Designing a minibinder for receptor-type tyrosine-protein phosphatase S

The target is an Ig-like C2-type domain of human receptor-type tyrosine-protein phosphatase S.

Target sequence: PRFIKEPKDQIGVSGGVASFVCQATGDPKPRVTWNKKGKKVNSQRFETIEFDESAGAVLRIQPLRTPRDENVYECVAQNSVGEITVHAKLT

Starting binder sequence: NHHNAKIDAMLPKRGRRIVRILQRRIRPLRRRIRMLRRMIRRLTKLATKANRKRIKRMKLKKKMMIVGLDQMIQPKQVRMQRIRQNA

The two are predicted to dock like this:
């Protein structure tokens, strides 16, 4: 698989919002997921919005709780052939 | 003059210009999001199996427009908050 949209590092303010966009392509069509510290993100404030038949995903965090949410988030794209990862920092 | 949303008008001249530019670009998107919410509500009331797929696609379109709006606003809000703290 190969990334066609990579997330950008973002600076957040407490109470605000952050959105990281990630999209991959490949044959077979990959599936994109978002992780924090190697674990799939799981919180009421964290929403994963899948698009492009799961080959894209947005990680949306609202409201931001700084410094708690400051982290390096991982976008993982995988299919039966391989797995690739890209990182995006929230500060 | 100094009440409600007029707090943004108390910003330095540079900050007020940023707010005006953002509002001009944001208003049409917010109107479109409101229209999608109304359409989703109406279709949900008349839900059949076929309408459920249409509702799902419309909900995704709404969510992606909100994400786009967040990405336009958030960097400017960080900049604006820094300006307020320094003023």
């Amino acid at each position: 698989p190969r990334f066609i949209k990579e997330p950008k590092d973002q600076i957040g303010v407490s109470g605000g919002v952050a959105s990281f966009v990630c999209q991959a392509t490949g044959d077979p069509k990959p599936r994109v997921t978002w992780n924090k510290k190697g674990k799939k993100v799981n919180s009421q404030r964290f929403e994963t919005i899948e698009f492009d038949e799961s080959a894209g995903a947005v990680l949306r965090i609202q409201p931001l709780r700084t410094p708690r949410d400051e982290n390096v988030y991982e976008c993982v794209a995988q299919n039966s052939v391989g797995e690739i990862t890209v990182h995006a920092k929230l500060t | 003059n100094h009440h409600n949303a007029k707090i943004d008008a108390m910003l330095p001249k540079r900050g007020r210009r940023i707010v005006r530019i953002l509002q001009r670009r944001i208003r049409p998107l917010r109107r479109r999001i409101r229209m999608l919410r109304r359409m989703i509500r109406r279709l949900t009331k008349l839900a059949t199996k076929a309408n459920r797929k249409r509702i799902k696609r419309m909900k995704l379109k709404k969510k992606m427009m909100i994400v786009g709006l967040d990405q336009m606003i958030q960097p400017k809000q960080v900049r604006m908050q820094r300006i307020r703290q320094n003023a």

All structures and effects on binding described here are inferred by computation, not observed in experiments.

Problem: The starting binder cannot be placed reliably on the target, so its D70, in helix 3, has no clear partner. What does lengthening this side chain with D70E do?

Solution: The variant is expected to be a much stronger binder. E70 rests against target V17 and forms a salt bridge with target R60, suggesting that glutamate has a reach that aspartate lacks. This becomes the best design so far.

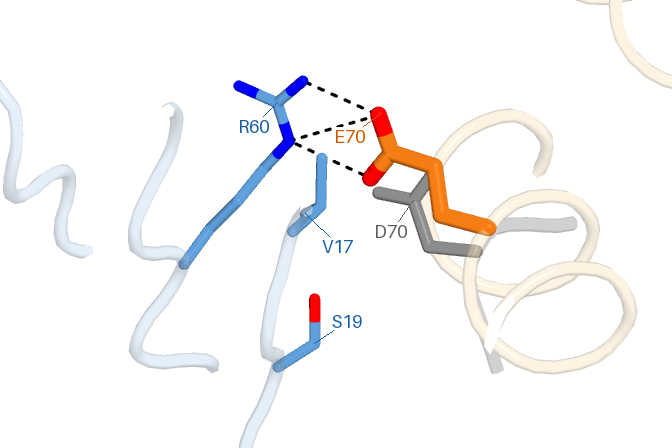
D70E is shown with the old side chain in gray, the new one in orange, and target V17, S19 and R60 in blue. Each close-up shows one of several predicted models, with close polar atoms joined by dashes; only those that persist from model to model count as bonds in the text.

Problem: In the binder's helix 3, Q71 lies against target S19 and hydrogen-bonds to its backbone, Q74 hydrogen-bonds to the backbone of target I11, and Q81 touches target V13. How does Q71L+Q74N+Q81M fare?

Solution: It comes out far behind in the prediction, with no dependable placement. Leucine's side chain cannot make Q71's hydrogen bond, which may contribute, but the mutations are not tested separately.

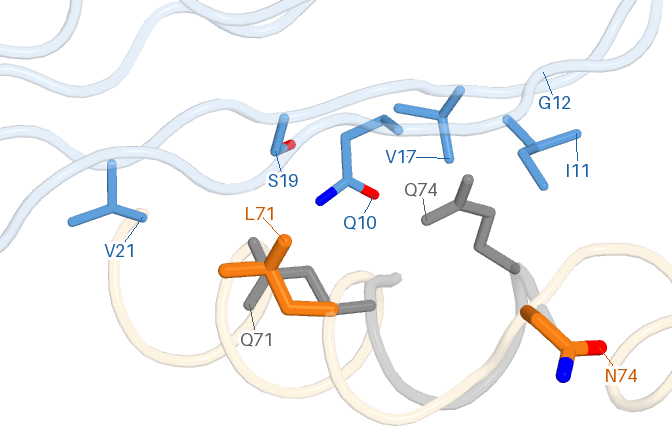
Q71L+Q74N is shown with target I11, G12 and S19.

Problem: Binder R57, also in helix 3, forms a salt bridge with target D52, while E70 pairs with target R60 and Q74 bonds to target I11. What follows from R57Y+E70Q+Q74I?

Solution: The combination is predicted to be very harmful, and no clear binding mode remains. Removing the charges behind those salt bridges is a plausible cause.

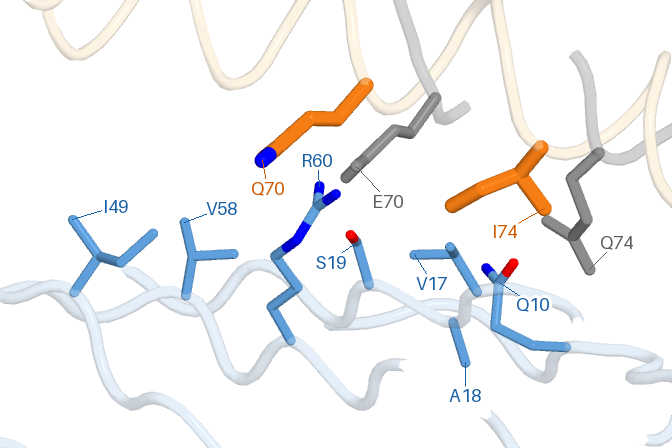
E70Q+Q74I is shown with target V17, A18 and R60.

Problem: Binder V67, in helix 3, sits against V58 on a target strand. What happens with the larger nonpolar side chain of V67W?

Solution: This is expected to hurt greatly. The binder's position becomes uncertain, perhaps because tryptophan is too bulky to fit between helix and strand.

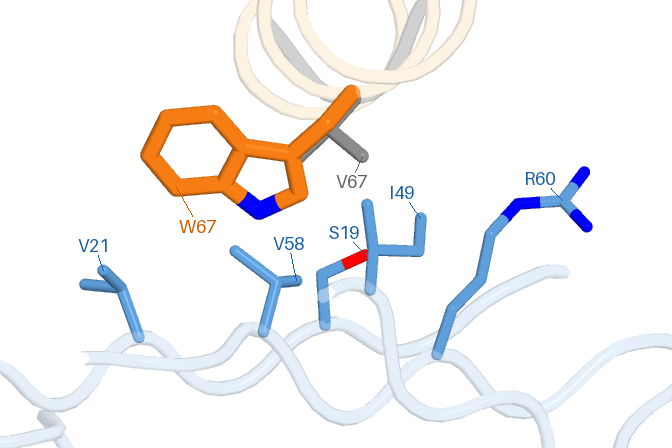
V67W is shown with target V21, I49 and V58.

Problem: Binder R37, in helix 2, lies near the like-charged target R60. Binder R57 and E70 pair with target D52 and R60, respectively. What does R37Q+R57M+E70D do?

Solution: It is computed to be strongly unfavorable, and no reliable complex emerges. Any relief of repulsion seems outweighed, possibly by the return to the starting design's shorter aspartate.

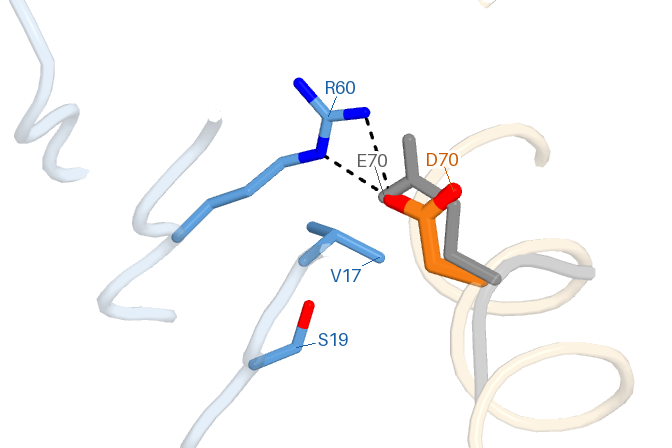
E70D is shown with target V17, S19 and R60.

Problem: Binder K63, in helix 3, forms a salt bridge with target E47. With R37 near target R60 and Q74 bonded to target I11, how does R37E+K63R+Q74N compare?

Solution: The variant is expected to be a much weaker binder. E37 has no lasting partner, R63 keeps the salt bridge and touches target I49, and N74 bonds to the backbone of target V17 instead. Binder V78 also gains contact with target G12. These contacts do not readily explain the loss.

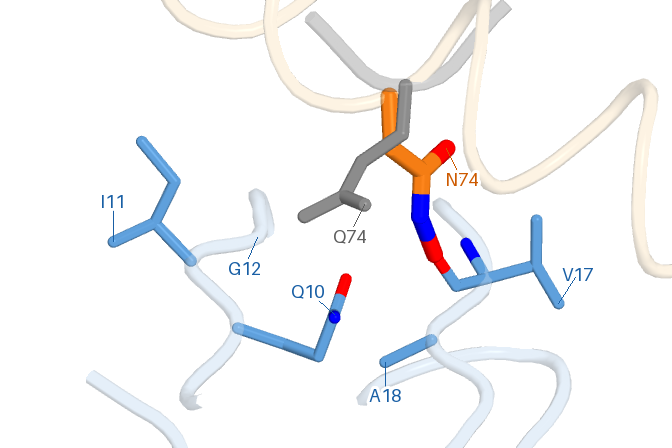
Q74N is shown with target I11, G12 and V17.

Problem: V67M offers target V58 a flexible nonpolar neighbor in place of the binder's valine. What is the effect?

Solution: The prediction puts it far behind, without a settled position on the target. Methionine, like tryptophan, is larger than valine, so space here may be tight.

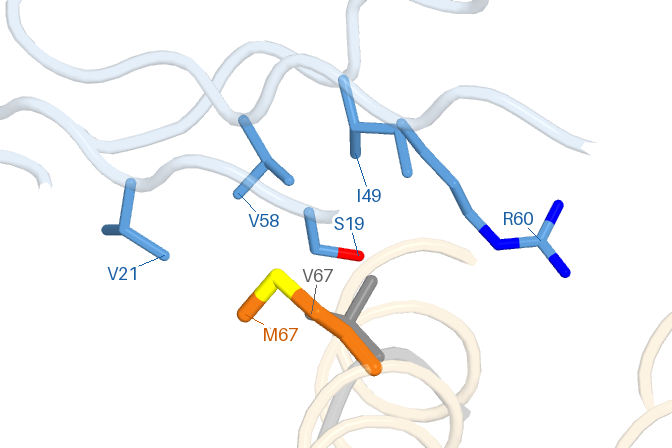
V67M is shown with target V21, I49 and V58.

Problem: Binder Q77, in helix 3, only grazes target loop residues V13 and G16. What does adding a negative charge with Q77E do?

Solution: It is predicted to be harmless, with no clear benefit. E77 just brushes target V13, suggesting a peripheral role. The best design so far still carries only D70E.

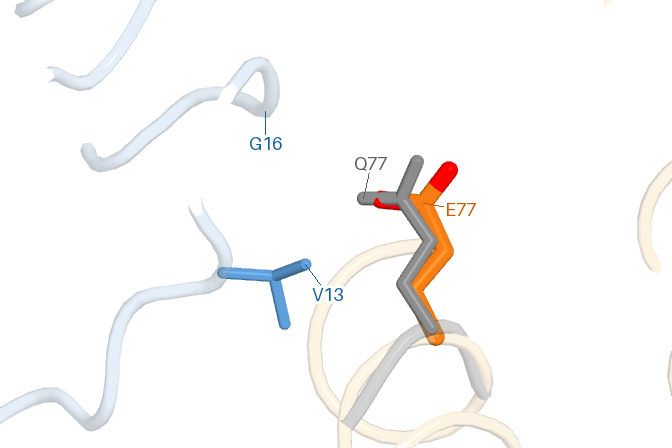
Q77E is shown with target V13 and G16.

Problem: V67R replaces the binder valine that meets target V58 with a long, positively charged side chain. How does it fare?

Solution: The mutation is computed to be highly unfavorable and leaves the binding mode unresolved. Crowding would fit the tryptophan, methionine and arginine results alike, and charge beside a nonpolar residue may add to the cost.

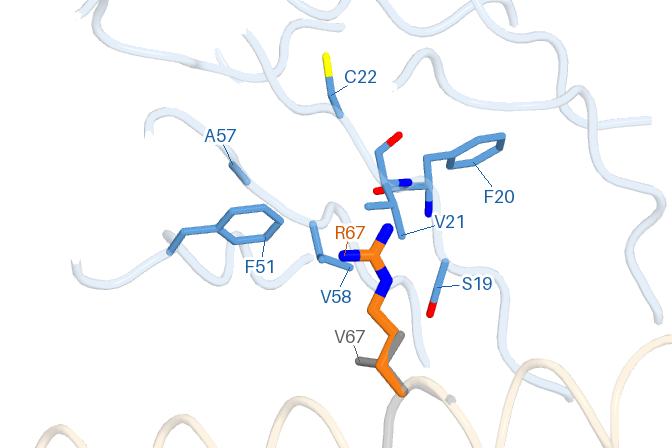
V67R is overlaid on the earlier complex, with target V21, F51 and V58.

Problem: Binder R57, K63 and Q74 make polar contacts with target D52, E47 and I11, respectively. What comes of the more hydrophobic R57L+K63Y+Q74F?

Solution: It is expected to hurt badly, and the binder finds no convincing placement. Lost salt bridges or added aromatic bulk could each be responsible.

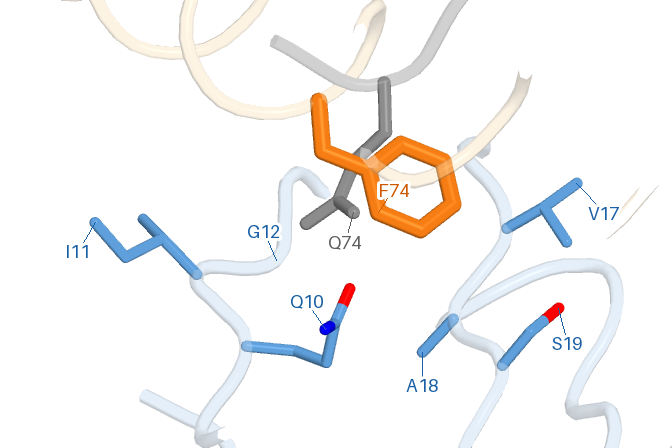
Q74F is shown with target I11, G12 and A18.

Problem: Binder E70 meets target V17 and R60, Q77 skims target V13 and G16, and Q81 leans on target V13. What does E70A+Q77M+Q81E do?

Solution: A far weaker binder is expected, with no trustworthy arrangement on the target. Alanine cannot form E70's salt bridge, a likely contributor, though the other mutations may matter too.

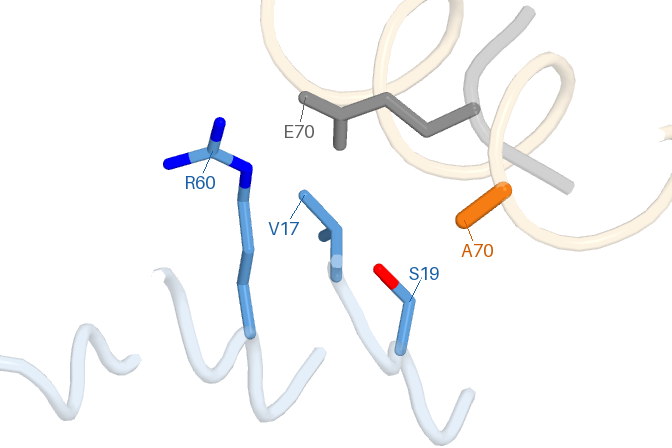
E70A is overlaid on the earlier complex, with target V17, S19 and R60.

Problem: Binder M10, in helix 1, has no regular target contact. Q74 bonds to the backbone of target I11, and Q77 lightly touches target V13 and G16. How does M10K+Q74L+Q77E compare?

Solution: It comes out ahead in the prediction. L74 nestles against target G12, A18 and L64, and binder V78 gains contact with target G12. K10 has no stable partner and E77 stays peripheral. Nonpolar packing by leucine is the likeliest explanation, although Q74L is not tested alone. The best design so far now carries M10K+D70E+Q74L+Q77E.

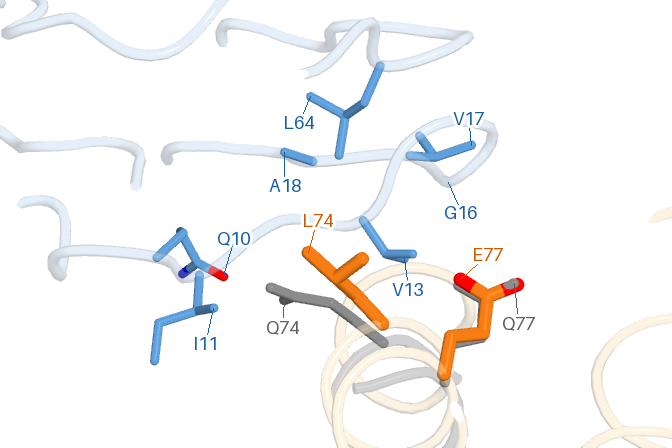
Q74L+Q77E is shown with target V13, G16, A18 and L64.

Problem: Binder R57 now only brushes target D52, while K63 and E70 still pair with target E47 and R60. What results from R57K+K63R+E70W?

Solution: The set is predicted to be very harmful, leaving no well-defined complex. R57K and K63R preserve charge, so suspicion falls mainly, without proof, on trading the glutamate for a bulky neutral ring.

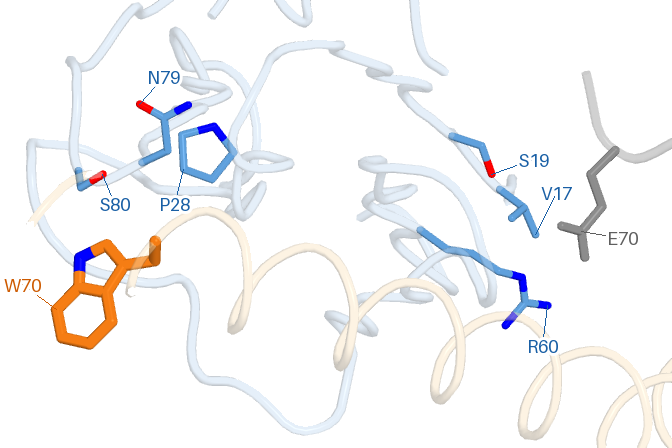
E70W is overlaid on the earlier complex, with target V17, S19 and R60.

Problem: Binder L60, in helix 3, lies against target F51 and D52. E77 grazes target V13 and G16, and Q81 rests on target V13. What does L60Y+E77L+Q81W do?

Solution: It is computed to be strongly unfavorable, and where the binder sits becomes unclear. Large rings may crowd the target loops at either end of the interface.

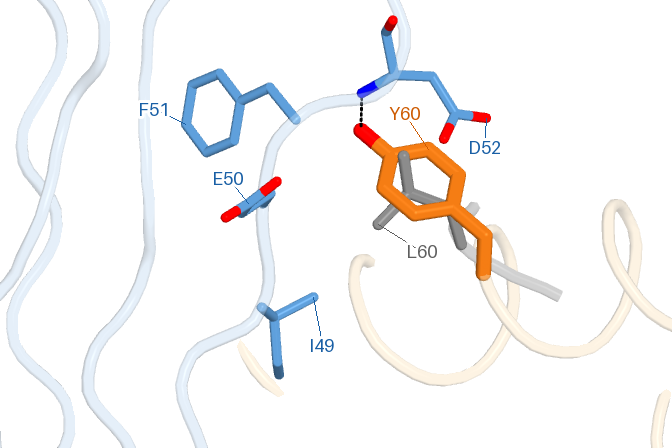
L60Y is shown with target I49, F51 and D52.

Problem: Binder G15, in helix 2, makes no consistent contact with the target. What is the effect of G15P?

Solution: It is expected to hurt greatly. P15 has no consistent partner either, so contacts do not explain this. Proline restricts the backbone and may disturb the binder's own fold.

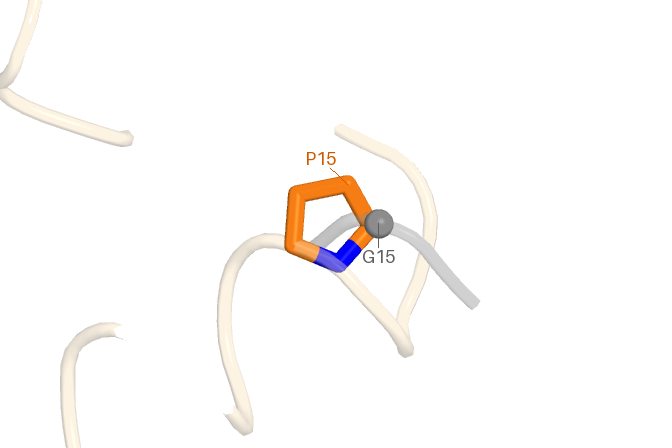
G15P is shown with the old binder overlaid on the new complex and no target residue close enough to draw.

Problem: Binder E70 lies against target V17 and forms a salt bridge with target R60. What happens with the small polar side chain of E70T?

Solution: The mutation is predicted to be very harmful, and the binder no longer settles in a definite position. Threonine is short and neutral, so this supports the inference that pairing with target R60 takes both length and negative charge.

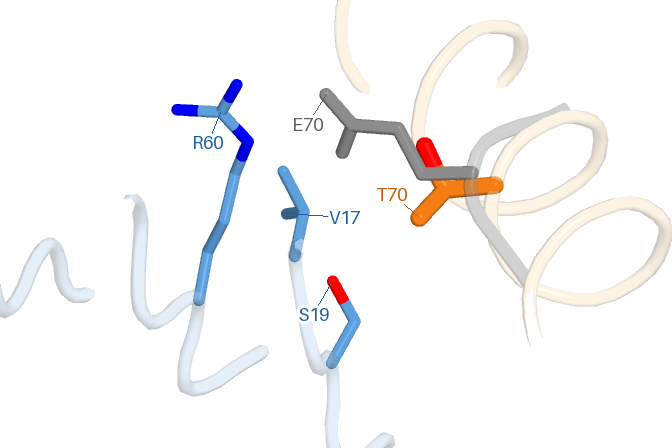
E70T is overlaid on the earlier complex, with target V17, S19 and R60.

Problem: Along the binder's helix 3, L60 touches target F51 and D52, M64 touches target F51 and V58, and Q81 touches target V13. How does L60V+M64F+Q81I fare?

Solution: It falls far behind in the prediction. V60 only skims target I49 and E50, F64 adds contact with target I49, as does binder K63, and I81 stays on target V13. Binder Q71 gains a hydrogen bond to target S19 but stops packing against it, and L74 loses target G12 and A18. The helix may have shifted into a poorer overall fit.

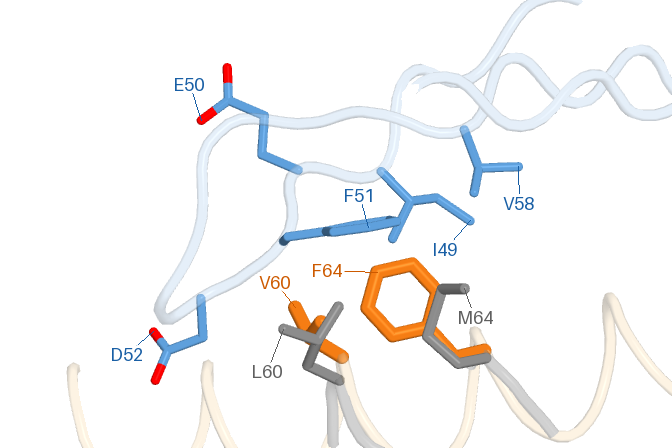
L60V+M64F is shown with target I49, E50, F51, D52 and V58.

Problem: Binder K63 pairs with target E47, E77 skims target V13 and G16, and V78, in helix 3, fits against target I11, G12 and V13. What does K63R+E77I+V78M do?

Solution: The variant is expected to be a much weaker binder and cannot be placed with confidence. Methionine may suit the loop poorly, but every variant containing K63R also falls behind, so the cause remains open.

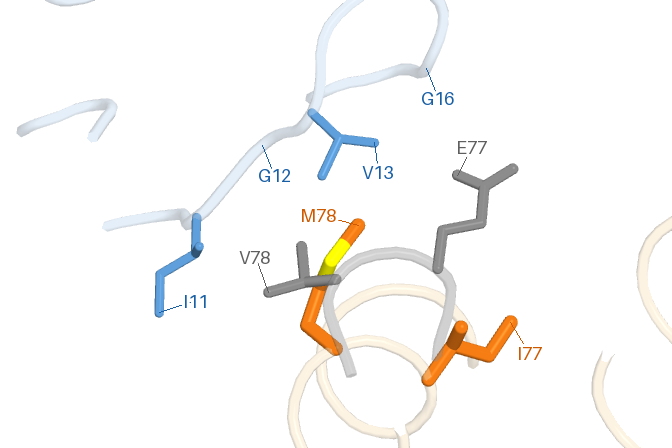
E77I+V78M is shown with target I11, G12, V13 and G16.

The best design overall carries M10K+D70E+Q74L+Q77E. Its interface is predicted with confidence, and it is expected to be a much stronger binder than the starting design.

Final binder sequence: NHHNAKIDAKLPKRGRRIVRILQRRIRPLRRRIRMLRRMIRRLTKLATKANRKRIKRMKLKKKMMIVGLEQMILPKEVRMQRIRQNA

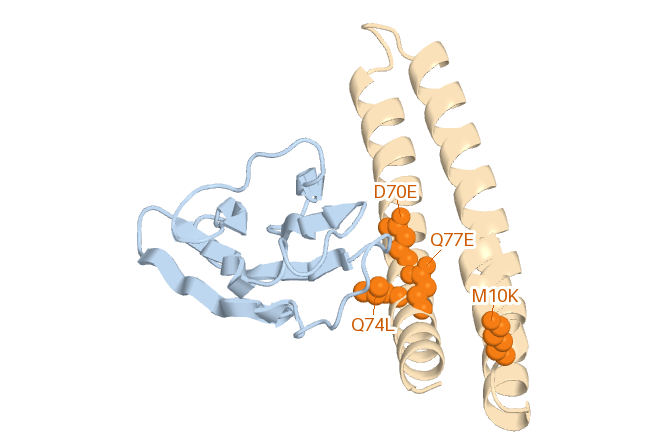
The whole final complex is shown with the target in pale blue, the binder in pale orange, and the side chains of M10K+D70E+Q74L+Q77E as orange spheres.

Against this target, the predictions favor one helix laid across the strands and adjoining loops, combining nonpolar packing with salt bridges. The clearest preferences are at binder position 70, for a glutamate that reaches target R60, and position 67, for a compact valine against target V58. Leucine appears to suit position 74, beside target G12, A18 and L64. Shape may matter there, since combinations containing isoleucine or phenylalanine fall behind.

The rest of the modelled interface is tested only in combinations. It uses nonpolar binder L60 and M64 around target F51, positive K63 opposite target E47, hydrogen-bonding Q71 at target S19, small nonpolar V78 on the loop from target I11 to V13, and Q81 against target V13. Binder position 77 accepts either glutamine or glutamate. The predictions argue against shortening or neutralizing binder E70, enlarging V67, placing proline at position 15 and, less certainly, adding aromatic bulk along the binding face.